# Shaping a helical minibinder against a NudB-like protein

The starting design is an 81-residue minibinder that lays two helices against a putative dihydroneopterin triphosphate pyrophosphohydrolase, an Actinobacterial-type, NudB-like protein from Pseudomonadota.

Target: MSDTVRRGERFVTRHAVRVILIDSNQSVLLLSTKDASNPDFIESWEVPGGGANPNESIHETAIREILEETGIKLTSDDLSNPLWKRDVLYSYRGERRLQHETICIAHINKSSPRLNLSGREPFETEDHQRYKWWSVKELQNTRATLYPKSLGTHITALINQKTVEEPIEIWD

Starting design: SRLQRALRELIAIIQQQLPRLYAYLAALEAELRAAEVASGGDPDDPTVVSNKLVIEETEDLIVGATAILEATIRALEELNQ

Predicted structure:
């Protein structure tokens, strides 16, 4: 189903880090994402994170992106080592991206805290993003589109700090 | 060119990941067999149901990744002519 490059898209490579934030109820934070520039983009609920800057470590990227997207302040001690390294092929805002992605977890000592979204980039605000703390059961039973697609399958292992070996994900 | 480099990088990544996908599929199949034994053959066991879905998704992903690899190789060959 997927093509290498859609008409009019630029092909880019990027590196990204995502953090599965787990609250005191073992609920997981997801952000709703929509691409306002592409009316055919299917809204997805995604694990927060984003692109690495040059010379950032995995934990530095995680700390910066989580603060920007959620207002939650993490330290390196809050973060696991990488649990899931994978490649993702997807389209976003006119780009066909090959993303080298590292996923860590972090536990927080609050019950589904409200987020401070004032640090988000302007294009994130335009995409009308929402957030929700999802229970494990909800993730495993939902028909909603998740990012990663197989998050529900792997969430129990990830919460227990087990590595995940699924190596690639392809979006149309 | 930048496009040629991008296509070569995509080819290399998919070629690296396809063997890993097959190894992952084999591991999922082993986990399914273990879950079937552990559940006493219960077809509605949550682990059995979940493993079957992920296996099907992984098989579809292998088909898709193979198709993208073939198309990308063809595109690169056209650029080199």

Helix 1 runs from the target's strand residues F11 and L89 to its loop around P167. Helix 2 rests against target T153, I168 and I170. Every structure and binding outcome here is computed rather than measured. Each design is compared with its parent, the best design up to that point.

## 1. L10M and R20K

Can we make L10M and R20K without losing binding? No, predicted binding drops sharply.

In the parent's helix 1, L10 nestles against target F11 and L89, and R20 meets target P167. Flexible methionine may fit that hydrophobic patch less well, but the variant has no reliable placement, and neither substitution is tested alone.

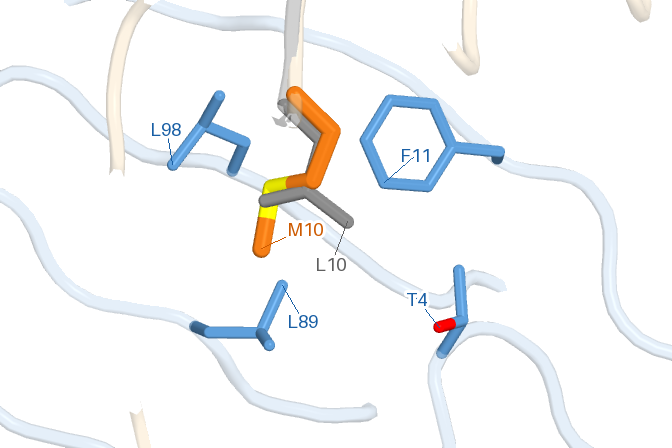
L10M overlaid on the parent's pose near F11 and L89, with the old side chain gray, the new one orange and target residues blue. Throughout, dashed lines are the polar contacts of just the one model drawn; the text follows the consensus of the predictions, so the two can differ.

## 2. L7A, E9Q, I13Y and I68V

What do L7A, E9Q, I13Y and I68V do to target engagement? They are predicted to weaken it.

Originally, L7 grazes target T4, E9 hydrogen-bonds to target T13, I13 lies against target D87, L98 and H100, and I68 covers target L89 and I170. The new contacts are uncertain, though alanine and valine offer less hydrophobic surface to bury.

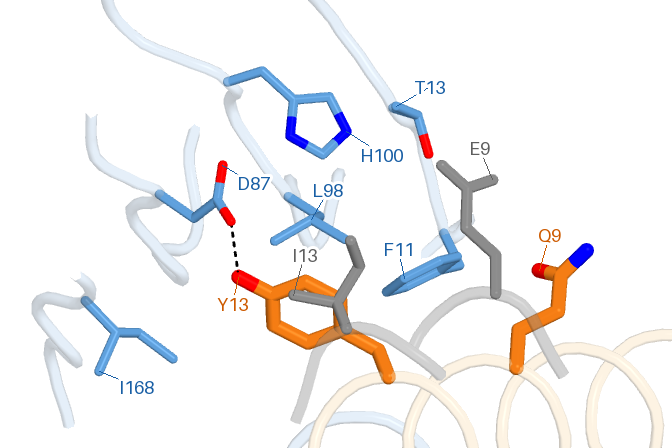
I13Y and E9Q with target T13, D87, L98 and H100.

## 3. L10V and Y24W

How does a design with L10V and Y24W compare with the parent? Its predicted affinity falls short.

The parent's Y24, on helix 1, hydrogen-bonds to target H154 and lines the E165–P167 loop. Tryptophan lacks tyrosine's hydroxyl, and valine may be too short to reach target F11 and L89, but no dependable pose confirms either idea.

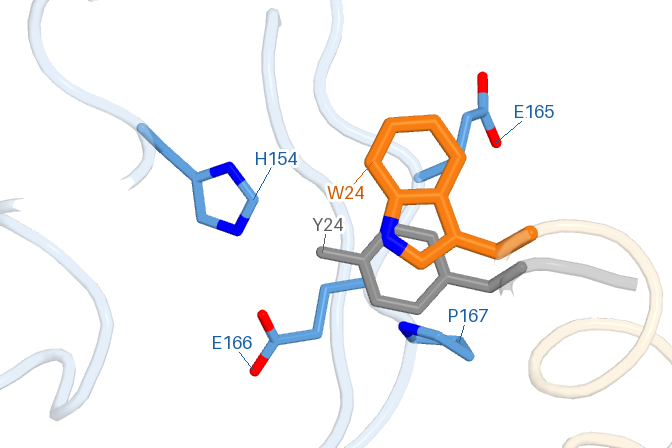
Y24W with target H154, E165, E166 and P167.

## 4. A6E, I13Y, S50N and V54H

Is binding safe with A6E, I13Y, S50N and V54H? No, it is expected to fall steeply.

In the parent, A6 touches target F11, V54 touches target T153, and S50 has no steady partner. Tyrosine might crowd the space I13 occupies beside target L98, although the model cannot place this variant well enough to tell.

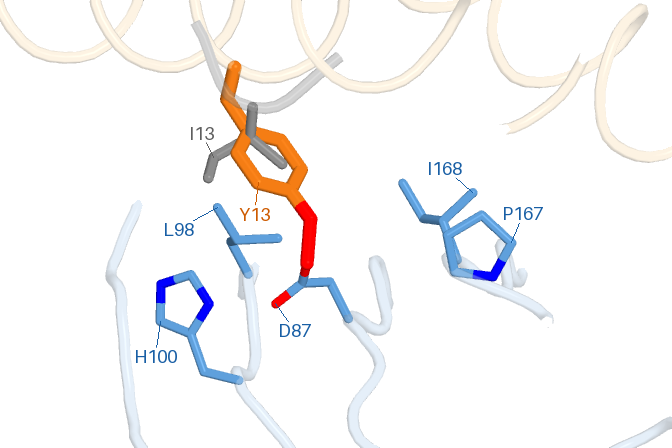
I13Y with target D87, L98 and H100.

## 5. Q17Y and Y24N

What follows from Q17Y and Y24N? Modelled engagement weakens.

The parent's Q17 hydrogen-bonds to target D87 and leans on target P167 and I168. Enlarging it while removing the neighbouring Y24 ring plausibly spoils the fit along this loop, though the new arrangement is unresolved.

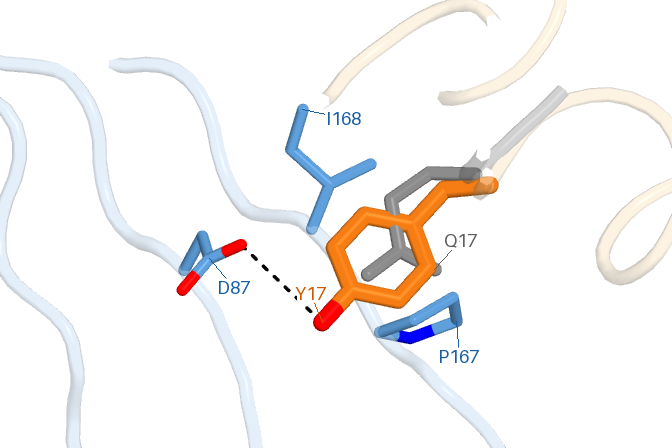
Q17Y with target D87, P167 and I168.

## 6. A6Q, E9A, Q17E and Y24R

Where do A6Q, E9A, Q17E and Y24R leave affinity? Far below the parent's, by prediction.

No trustworthy pose emerges, so only chemistry guides us. Alanine cannot keep E9's side-chain hydrogen bonding, and glutamate at binder position 17 would bring a negative charge toward target D87.

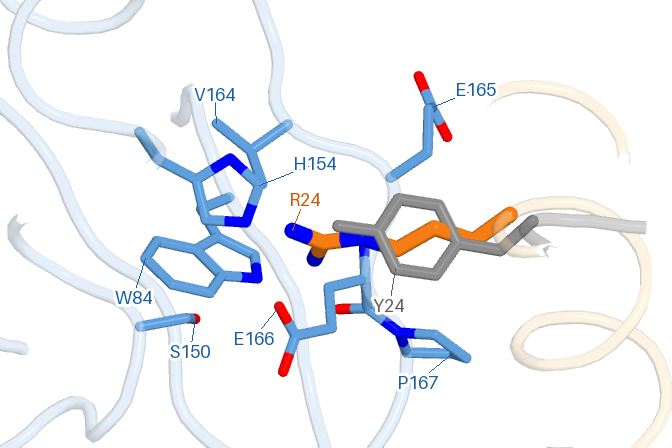
Y24R overlaid on the parent's pose near target H154, E165, E166 and P167.

## 7. E9W

Can we introduce E9W alone and keep binding? No, the predicted loss is large.

This helix 1 glutamate hydrogen-bonds to target T13 in the parent. With tryptophan, the binder finds no convincing position, perhaps because the ring is too bulky for the site.

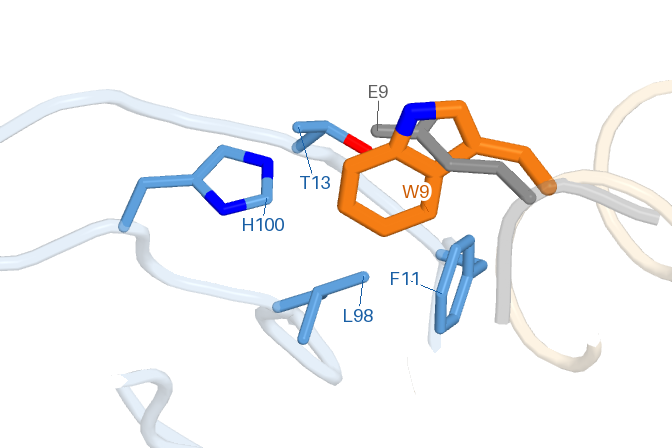
E9W overlaid on the parent's pose near target F11, T13, L98 and H100.

## 8. E9M, I13M, R20F and A65L

How does engagement respond to E9M, I13M, R20F and A65L? It is computed to weaken.

Hydrophobic side chains replace the charged ones facing target T13 and P167, I13 loses its branching, and A65, which skims target I170, grows. Without a settled pose, the cause stays open.

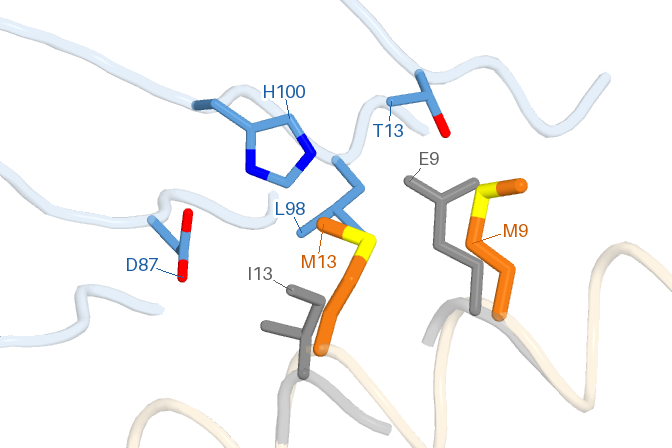
I13M and E9M overlaid on the parent's pose near target T13, D87, L98 and H100.

## 9. L61N

How does L61N measure up against the parent? Its predicted affinity is far higher, and it becomes the new parent.

On helix 2, leucine rests against target I168 and I170. Asparagine instead touches target E169 and hydrogen-bonds to the backbone of I170, suggesting that this strand favors a polar partner. The binder also shifts: its E9 and I13 gain contact with target F11, while the bond to target T13 disappears.

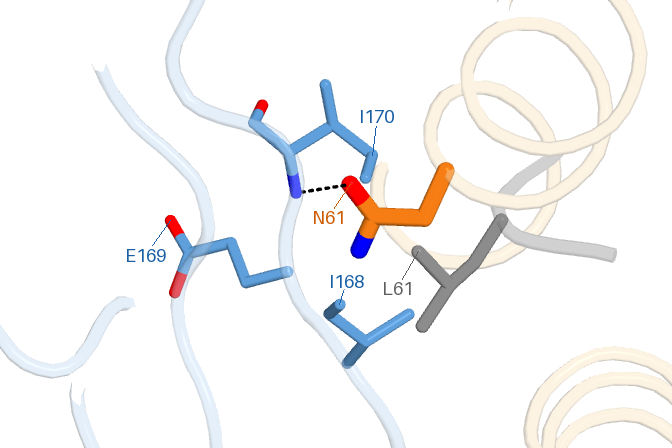
L61N with target I168, E169 and I170.

## 10. A6V, L7I, E9I and R20K

Can we add A6V, L7I, E9I and R20K at no cost? No, predicted binding falls heavily.

In the new parent, R20 forms a salt bridge with target D87 and a hydrogen bond to the target's E166 backbone, which lysine may not reproduce. The other substitutions put beta-branched residues, less suited to helices, near target V5 and F11. Their contacts cannot be assigned reliably.

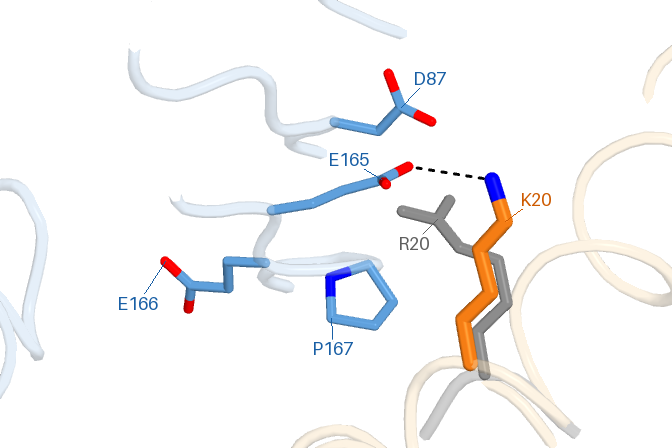
R20K with target D87, E166 and P167.

## 11. L10V, L21E, L28R and I68L

What should we expect from L10V, L21E, L28R and I68L? Much weaker engagement is predicted.

In the parent, L21 covers target P167, L28 brushes target T153, and I68 meets target D3 and I170. Adding charge against proline and shortening L10 could both erode hydrophobic packing, but the variant's placement is uncertain.

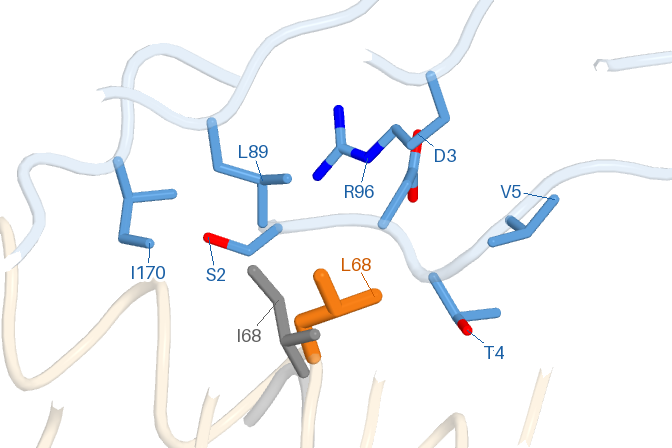
I68L overlaid on the parent's pose near target D3, L89, R96 and I170.

## 12. A6R and L7F

How does the A6R and L7F design compare? It falls far short of the parent in modelled affinity.

R6 rests on target F11, and F7 keeps leucine's contact with target V5, so local contacts do not explain the loss. Elsewhere, binder R20 loses its salt bridge to target D87. Repulsion between the new arginine and target R10 is another possible cost.

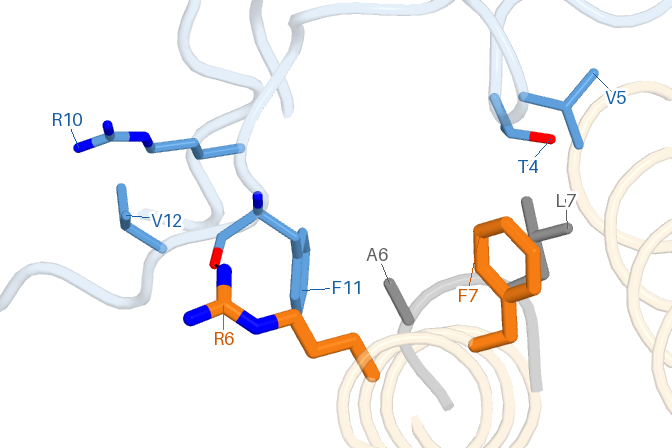
A6R and L7F with target V5, R10 and F11.

## 13. A6E, S50L, V54H and A75E

Can binding withstand A6E, S50L, V54H and A75E? Yes, it is predicted to improve, and all four carry forward.

Where A6 only grazes the target, E6 forms a salt bridge with target R10 and hydrogen-bonds to the F11 backbone. E75, at a previously unengaged position, reaches target R7 and the G8 backbone. As the pose shifts, binder position 50 moves from target T153 to Q140, and position 54 from target S150 to T153 and H154.

The glutamates plausibly suit this arginine-bearing stretch, but no substitution earns sole credit. A6E and V54H also appear in design 4, so context appears to matter.

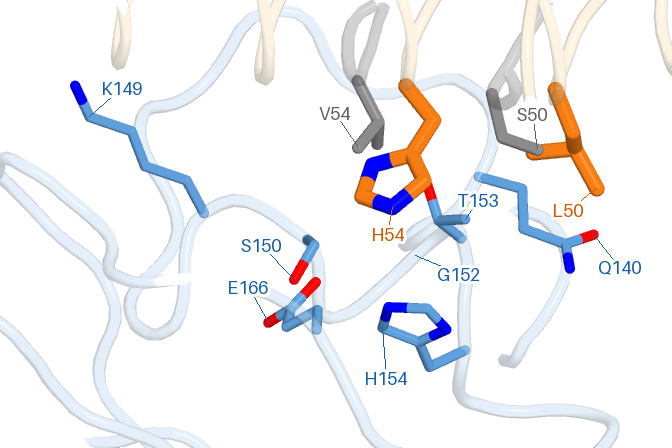
V54H and S50L with target Q140, S150, T153 and H154.

## 14. I14L and E57I

What is the consequence of I14L and E57I? Predicted engagement strengthens, making this design the parent.

L14 settles against target L89, which isoleucine hardly reaches. On helix 2, I57 keeps glutamate's contact with target S150 and adds K149. New hydrogen bonds link binder H54 to target E166 and binder N61 to target K149. Closer packing at either site may contribute.

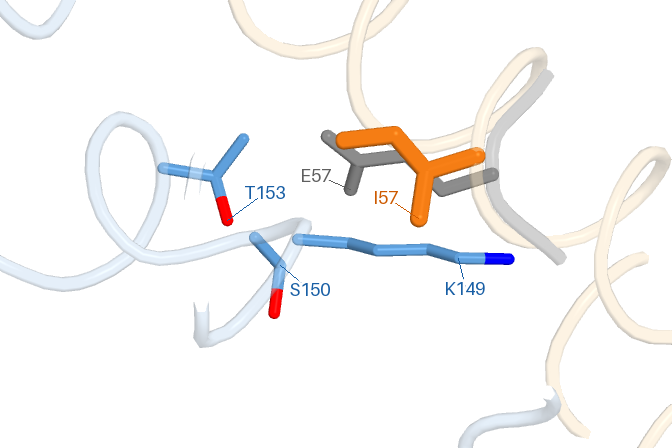
E57I with target K149, S150 and T153.

## 15. E6M and Y24V

How do E6M and Y24V fare against this parent? Computed affinity is lower.

Methionine still touches target F11 but gives up the backbone bond and the salt bridge to target R10. Valine touches target E165, losing tyrosine's bond to that backbone and its contacts with E166 and P167. The pose shifts, and contacts gained elsewhere apparently do not compensate.

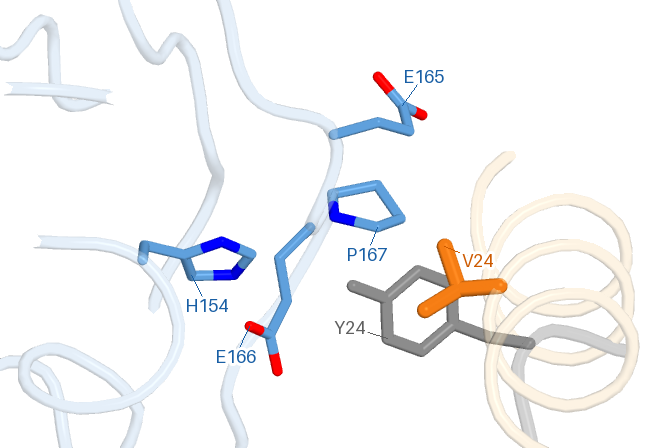
Y24V with target E165, E166 and P167.

## 16. A71N

Can we make A71N without sacrificing binding? Yes, it is expected to hold about steady, though the parent stays.

Asparagine on helix 2 hydrogen-bonds to target D3, which alanine only skims. The bond may simply replace similar ones with water.

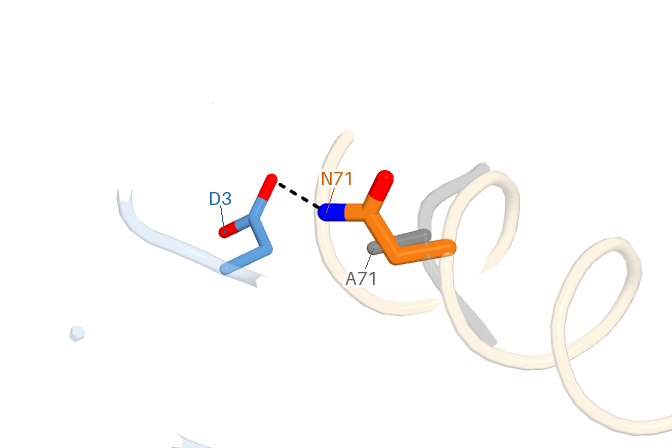
A71N with target D3.

## What the target asks of a binder

Design 14 is the best overall, with a confidently modelled interface and far better predicted binding than the start. It carries A6E, I14L, S50L, V54H, E57I, L61N and A75E.

Final design: SRLQRELRELIAILQQQLPRLYAYLAALEAELRAAEVASGGDPDDPTVVLNKLHIEITEDNIVGATAILEATIRELEELNQ

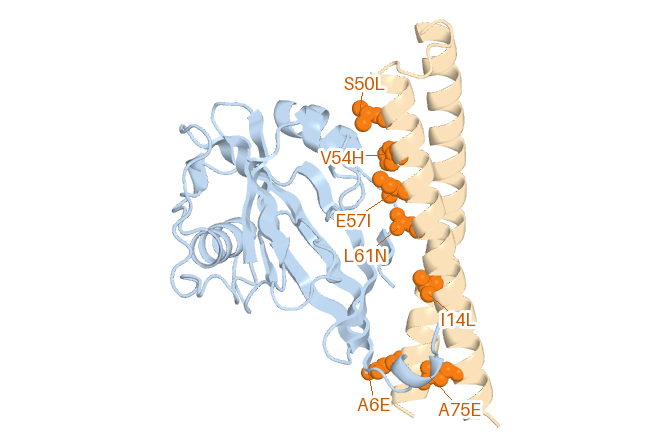
The final complex, with the target pale blue, the binder pale orange and side chains that differ from the start as orange spheres.

The predictions most clearly favor asparagine at binder position 61, bonding to the target's I170 backbone. Grouped substitutions support glutamates at 6 and 75, facing target R10 and R7, and aliphatic side chains at 10, 13, 14 and 68 around target F11 and L89. They also favor tyrosine at 24 along the target's P167 loop, with binder L50, H54 and I57 near target Q140, T153 and S150.

They argue against tryptophan at binder position 9 and, less directly, against arginine at 6, tyrosine at 13, or replacing L10, R20 or Y24.